Biochemist: The target is ferrous iron transport protein A from Eubacteriales: MNELIRLCDLQINKTAVVAEFCAGKMTQRINDLGIVEGSEITPVFIAPFGDPVAYSVKHTLIALRRKDSRLILVRCEDDI

The starting antibody Fv, numbered sequentially along each chain, is: VH: DVQLQESGPSLVKPSQTLSLTCSVTGDDEIGFYWSWIRKFPGNRLEYMGYVDYEGTTYYNPSLKSRISITRDTSKNQYYLDLNSVTTEDTATYYCANFFTEYWGQGTLVTVSA VL: DIVLTQSPATLSVTPGNSVSLSCRASQSIRNGLHWYQQKSHESPRLLIKYASIAESGIPSRFSGSGSGTDFTLSINSVETEDFGMYFCQQRYEKLSTFGGGTKLEIK

A model of the two together, with the target as the first chain:
């Protein structure tokens, strides 16, 4: 079983699968963006100064700041 | 920022239940999983277990029959109960988030007659 | 259980010199190894996550390396504030474990 990691700790261009949320009431808002359990997600671009980060989810780019991406737990089959 | 503070008795008699509270404050405390860790005399750390956002618990097998971690999300409080303590349970007890990046200050609990 | 074995148990060093601390896992944990510093009367402080990624605010003299079962924490040009305990931790499984620690002390 792979370690649960925060999405904000996933290295650029690594694809992971969304596993859990530690988001409470924010979970629905994250789900409304198209980020649900089982989604593949890949960080593809880091803005200047390290935040926000653009994530590829399905066919869409979604920018998330660390304050939100730390609430999304993923599993990566490869080393991060 | 997240801040954690342990509270509870500093002295417990053998065979009693050690009960501690972790109080959590900060912007995102409700979304974090919470862990209990203890440090024995001699500097050995032991991960005791954690509770996830939904209340599911995961316990160190060496403690499984004696440990209970519970929560009250309305108070942002997390609780450790350790039953049937012995002098070998003397340690500094910490609460921390699941990723062990935010730690409380720790509270020394001595088990002594 | 994943057992983490740290060596040496105690490491004496003159400030200004460099040291390496070892952590060995009983089975592969890929890069799921994390390093902590604990000074007297303080809580543990996360230094390195995922074997090689420094936590924000950690001095650049700290670095981590390794994968699989063999991991190293390196401290270049040890400073007097660096003395204390160092622990490795795995979170590869849901239930974390810690190594036995290395005490870094002044020679």

Structural biologist: All the structures and outcomes here are computed by a structural model, and none is verified by measurement.

Biochemist: The first candidate is heavy-chain Y33->F, in CDR-H1. The tyrosine hydrogen-bonds to target E20 and rests against C22 and L73.

Structural biologist: Predicted binding is weaker, with no reliable pose. Phenylalanine keeps the ring but lacks the hydroxyl, so the bond to target E20 probably matters.

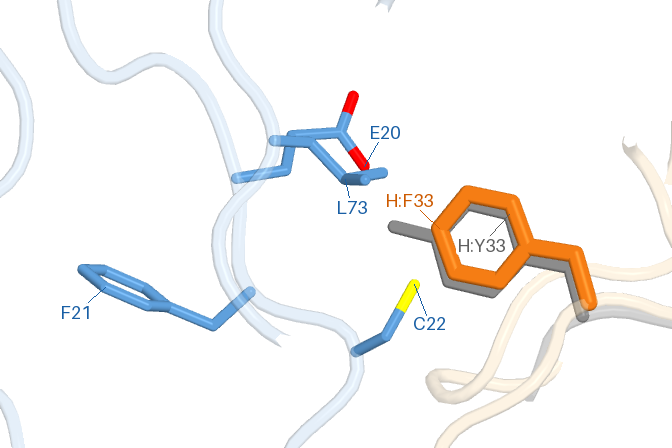
Heavy-chain Y33->F near target E20, C22 and L73, with the old side chain gray, the new one orange and the target's residues blue. Only one of the repeated predictions is pictured each time, with dashes for its possible hydrogen bonds; the discussion ignores those that don't recur across predictions.

Biochemist: What about heavy-chain Y33->I, replacing that same tyrosine?

Structural biologist: It ranks worse, and the model cannot place it confidently. Isoleucine offers neither a ring nor a hydrogen bond, suggesting that hydrophobicity alone is insufficient here.

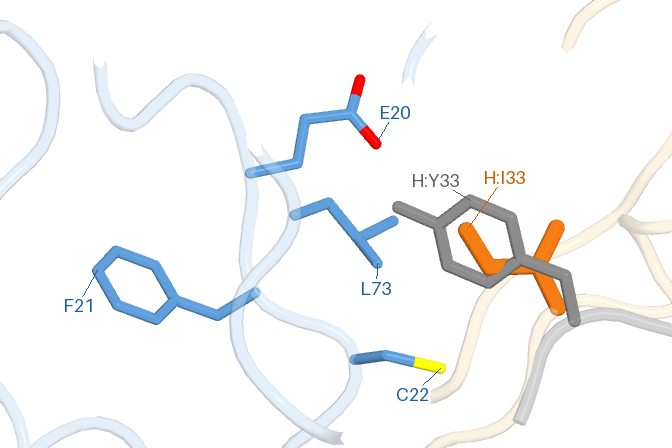
Heavy-chain Y33->I beside target E20, C22 and L73.

Biochemist: Next come heavy-chain I30->L and light-chain I53->M. The former isoleucine has no steady contact; the latter, in CDR-L2, grazes target Q11.

Structural biologist: Predicted binding is essentially unchanged, so the incumbent stays. The leucine brushes target C22 and G24, and the methionine lies against target D9, apparently adding little.

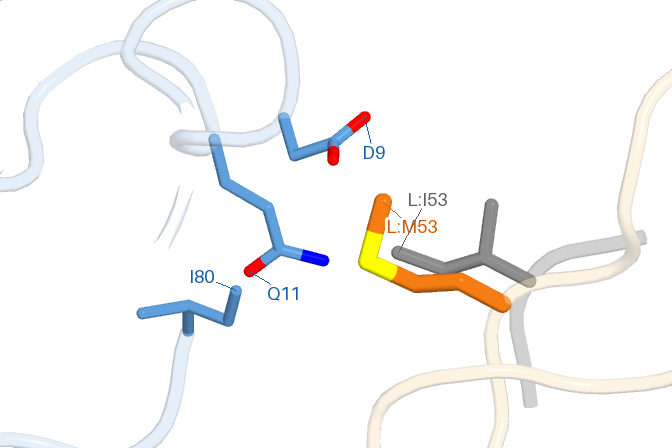
Light-chain I53->M with target D9, Q11 and I80.

Biochemist: Heavy-chain F99, in CDR-H3, leans on target R6. What does F99->Y do?

Structural biologist: The modelled interface deteriorates sharply, leaving no trustworthy pose. The added hydroxyl may be too bulky or too polar for this spot.

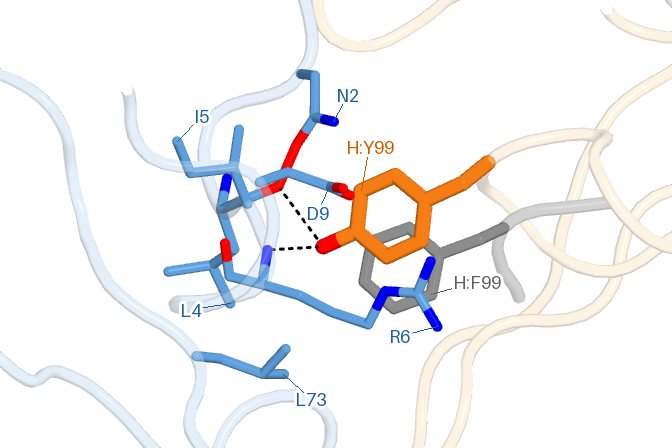
Heavy-chain F99->Y among target L4, I5, R6 and L73.

Biochemist: And heavy-chain F99->M, replacing that ring against target R6, together with I30->L at the position lacking steady contact?

Structural biologist: The pair is predicted to weaken binding, and its placement is uncertain. Losing the ring may cost something in these surroundings, but neither substitution is isolated.

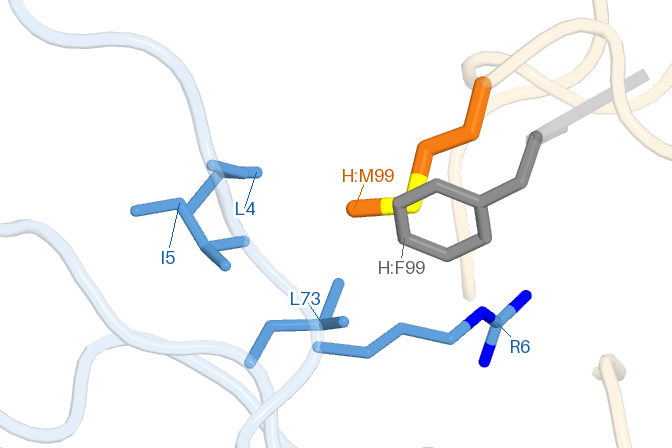
Heavy-chain F99->M near target L4, I5, R6 and L73.

Biochemist: Heavy-chain G31 and F32 both skim target C22. How do G31->L and F32->Y fare together?

Structural biologist: They rank worse, without a dependable pose. Both add bulk to CDR-H1, which might crowd the loop.

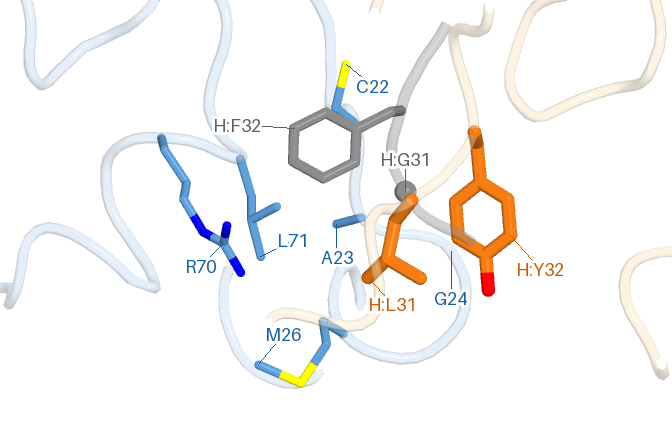
Heavy-chain G31->L and F32->Y near target C22, A23, G24 and R70.

Biochemist: Now take heavy-chain F32->E with light-chain R91->S. The phenylalanine skims target C22, while the CDR-L3 arginine lies against target E3 in a salt bridge.

Structural biologist: Predicted binding is much weaker, and no convincing pose emerges. Serine cannot replace that salt bridge, a plausible cause, though the glutamate's share is unknown.

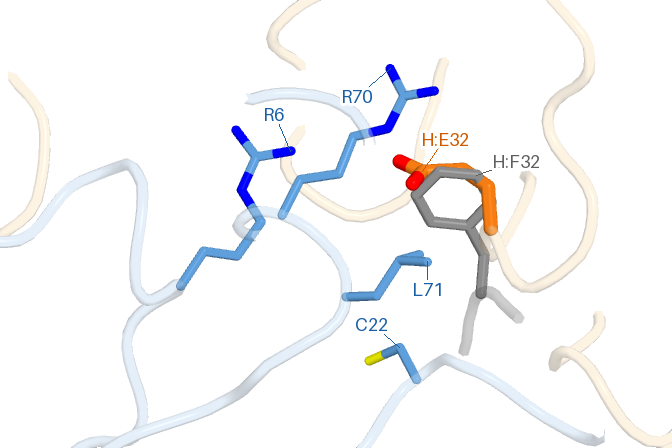
Heavy-chain F32->E with target R6, C22 and R70.

Biochemist: What of heavy-chain Y33->I plus light-chain H34->Y? The original residues hydrogen-bond to target E20 and E3, respectively.

Structural biologist: This ranks far worse, with the binding geometry unresolved. The isoleucine is unfavorable alone; the larger drop hints that tyrosine also fits poorly where histidine meets target E3.

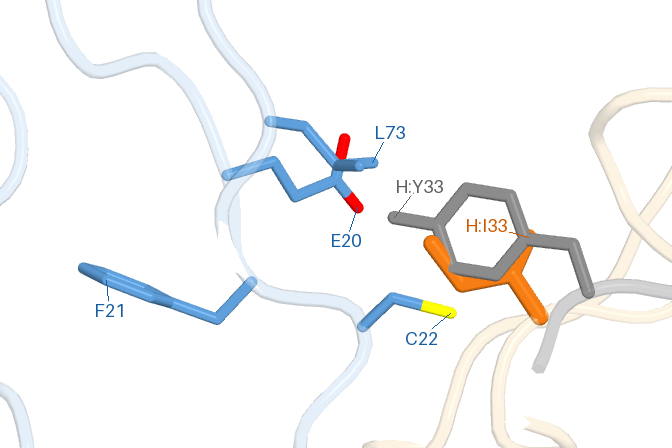
Heavy-chain Y33->I alongside target E20, F21, C22 and L73.

Biochemist: Another candidate pairs heavy-chain I30->L with light-chain K94->R. The isoleucine lacks steady contact, and the CDR-L3 lysine sits near the like-charged target R75.

Structural biologist: The modelled interface improves, and this becomes the incumbent. The arginine remains near target R75 but gains a salt bridge with E20, perhaps through its longer reach. The leucine has no steady contact, so arginine is the likelier contributor, though unproven.

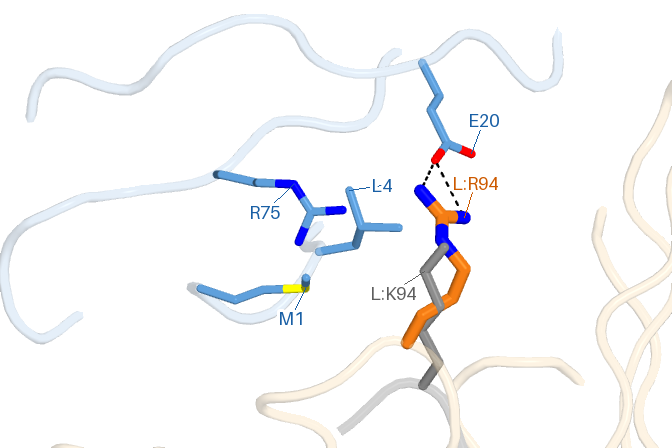
Light-chain K94->R near target E20 and R75.

Biochemist: On that incumbent, consider heavy-chain G31->L and light-chain G32->V. These glycines just reach target C22 and E3, respectively.

Structural biologist: Predicted binding is far weaker, and the model settles on no pose. Large or branched side chains may clash or restrict the backbone at either site.

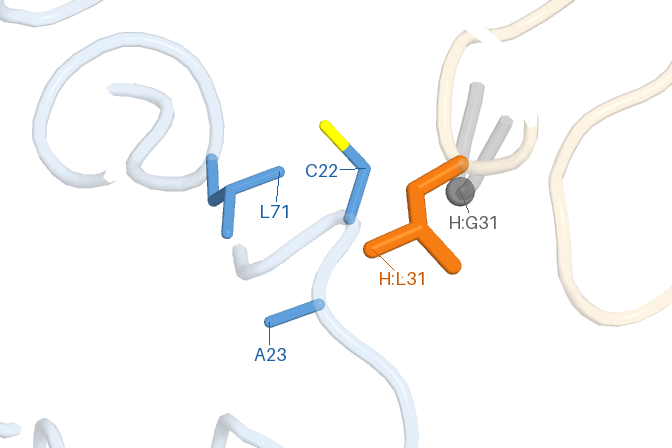
Heavy-chain G31->L beside target C22, A23 and L71.

Biochemist: Suppose that heavy-chain glycine by target C22 takes G31->A, while light-chain R91->S replaces the arginine bridging to target E3?

Structural biologist: The candidate ranks far worse and has no credible placement. Both candidates with this serine fall steeply, which points toward the lost salt bridge without isolating it.

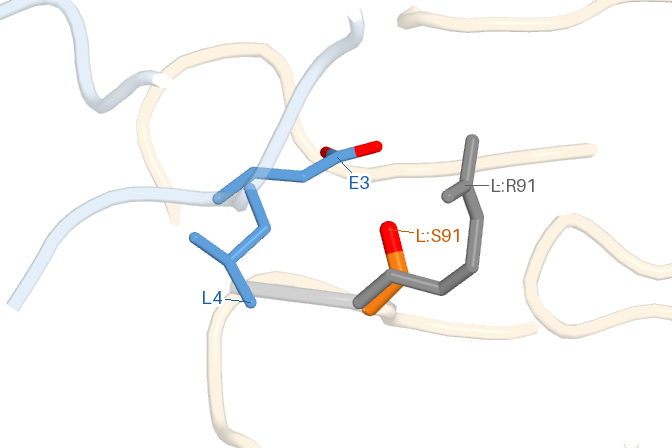
Light-chain R91->S, laid onto the earlier design's pose, with target E3 and L4.

Biochemist: Then there are light-chain R30->Y and R94->N. The first arginine, in CDR-L1, hydrogen-bonds to the backbone of target E77; the second bridges to target E20 near R75.

Structural biologist: The modelled interface deteriorates badly, and the pose is in doubt. Removing two positive charges facing acidic parts of the target probably hurts, although their effects cannot be separated.

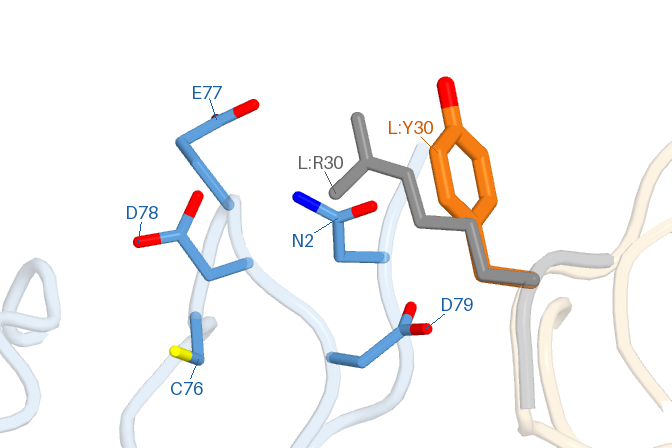
Light-chain R30->Y, laid onto the earlier design's pose, near target N2, E77 and D79.

Biochemist: Light-chain N31, in CDR-L1, rests on target D79. What happens with N31->K?

Structural biologist: Predicted binding is stronger, and the lysine is carried forward. It makes no steady contact in this candidate, so contacts do not explain the gain. Longer-range attraction to the target's acidic tail is one possibility.

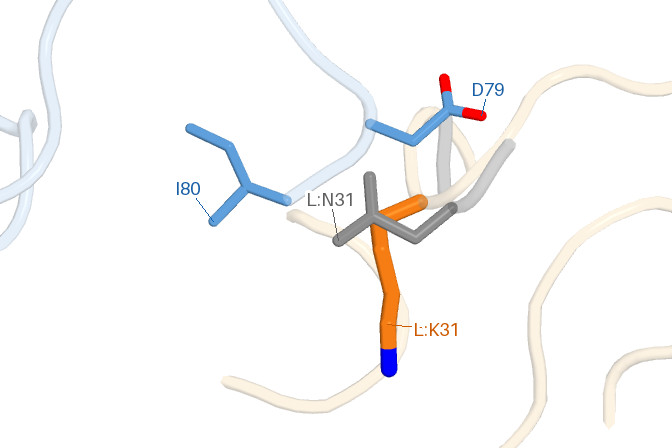
Light-chain N31->K with target D79 and I80.

Biochemist: How about heavy-chain E29->Y and F98->R? The glutamate meets target R70 through packing, a salt bridge and a backbone hydrogen bond. The CDR-H3 phenylalanine sits against target L4.

Structural biologist: Together they are predicted to weaken binding. The tyrosine has no steady partner, while the arginine bridges to target E3 and E20. Light-chain K49 and Y50 gain contacts with target D9, though the lysine also nears the like-charged target R66.

Meanwhile, heavy-chain Y33 loses its packing against target L73, and at target E3, light-chain H34 loses its hydrogen bond and light-chain R91 its packing. The new salt bridges seem not to repay these losses.

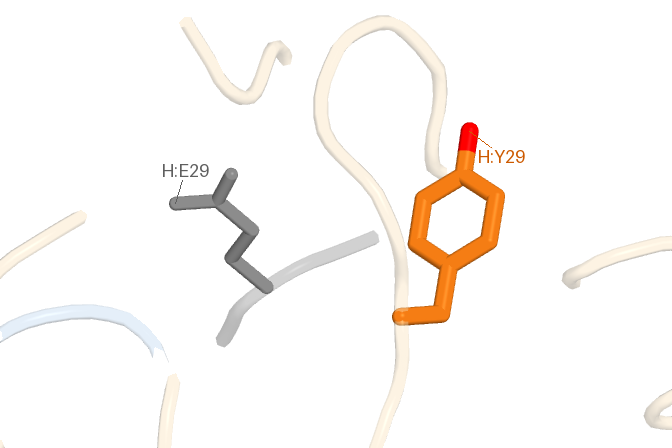
Heavy-chain E29->Y, with the old binder laid onto the new pose and no target residue close enough to draw.

Biochemist: What about heavy-chain F32->E with F99->M? In the incumbent, the first ring lies against target C22 and A23, and the second against target R6 and L73.

Structural biologist: This ranks better and takes over as incumbent. The glutamate forms a salt bridge with target R6, and the methionine runs along target L4, I5 and R6. Heavy-chain E101 now packs against target R6, though near the like-charged D9, and light-chain K49 bridges to that aspartate.

Each substitution appeared earlier in a losing pair, so context evidently matters. Perhaps flexible methionine lets target R6 settle against the glutamate.

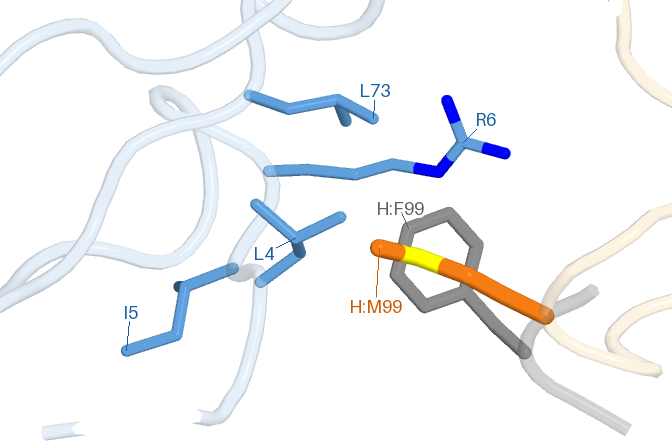
Heavy-chain F99->M against target L4, I5, R6 and L73.

Biochemist: And heavy-chain G31->A with light-chain I53->M? The glycine brushes target C22, A23 and G24, and the isoleucine grazes target D9.

Structural biologist: The pair is predicted to strengthen binding, and both are kept. The alanine nestles against target A23 and the methionine against target D9. Heavy-chain E29 also gains packing with target K25, and light-chain Y50 with target I80. A methyl group may fit where leucine seemed too large, but the credit cannot be divided.

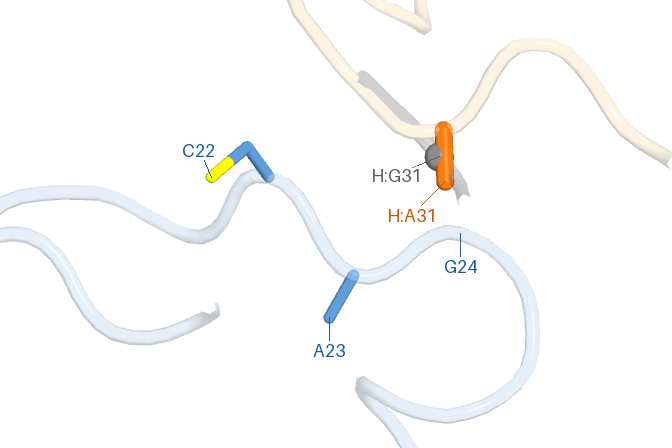
Heavy-chain G31->A beside target C22, A23 and G24.

Biochemist: Which design is best overall?

Structural biologist: That last candidate, which ranks far better than the start and has a confidently predicted interface. It carries heavy-chain I30->L, G31->A, F32->E and F99->M, with light-chain N31->K, I53->M and K94->R.

Its sequence is: VH: DVQLQESGPSLVKPSQTLSLTCSVTGDDELAEYWSWIRKFPGNRLEYMGYVDYEGTTYYNPSLKSRISITRDTSKNQYYLDLNSVTTEDTATYYCANFMTEYWGQGTLVTVSA VL: DIVLTQSPATLSVTPGNSVSLSCRASQSIRKGLHWYQQKSHESPRLLIKYASMAESGIPSRFSGSGSGTDFTLSINSVETEDFGMYFCQQRYERLSTFGGGTKLEIK

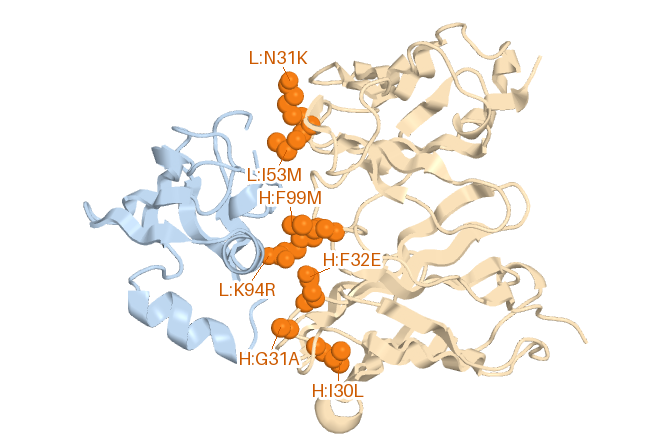
The whole final complex, with the target pale blue, the binder pale orange and side chains that differ from the start as orange spheres.

Biochemist: So what does this target want from a binder?

Structural biologist: The predictions favor positive or hydrogen-bonding partners for its acidic residues: light-chain R91 and H34 at target E3, heavy-chain Y33 and light-chain R94 at target E20, and light-chain K49 at target D9. Light-chain R30 and K31 both meet target D79 in the final model.

Target R6 suits acidic partners, heavy-chain E32 and E101, with heavy-chain M99 alongside when that glutamate at 32 is present. Heavy-chain F98 covers target L4, light-chain Y50 covers target I5 and I80, and small heavy-chain A31 fits against target A23.

The predictions argue against phenylalanine or isoleucine at heavy-chain 33 and tyrosine at heavy-chain 99. More tentatively, since the evidence comes from pairs, they disfavor removing the light-chain arginines, putting bulk at heavy-chain 31 or light-chain 32 and 34, and gaining salt bridges at the expense of established contacts.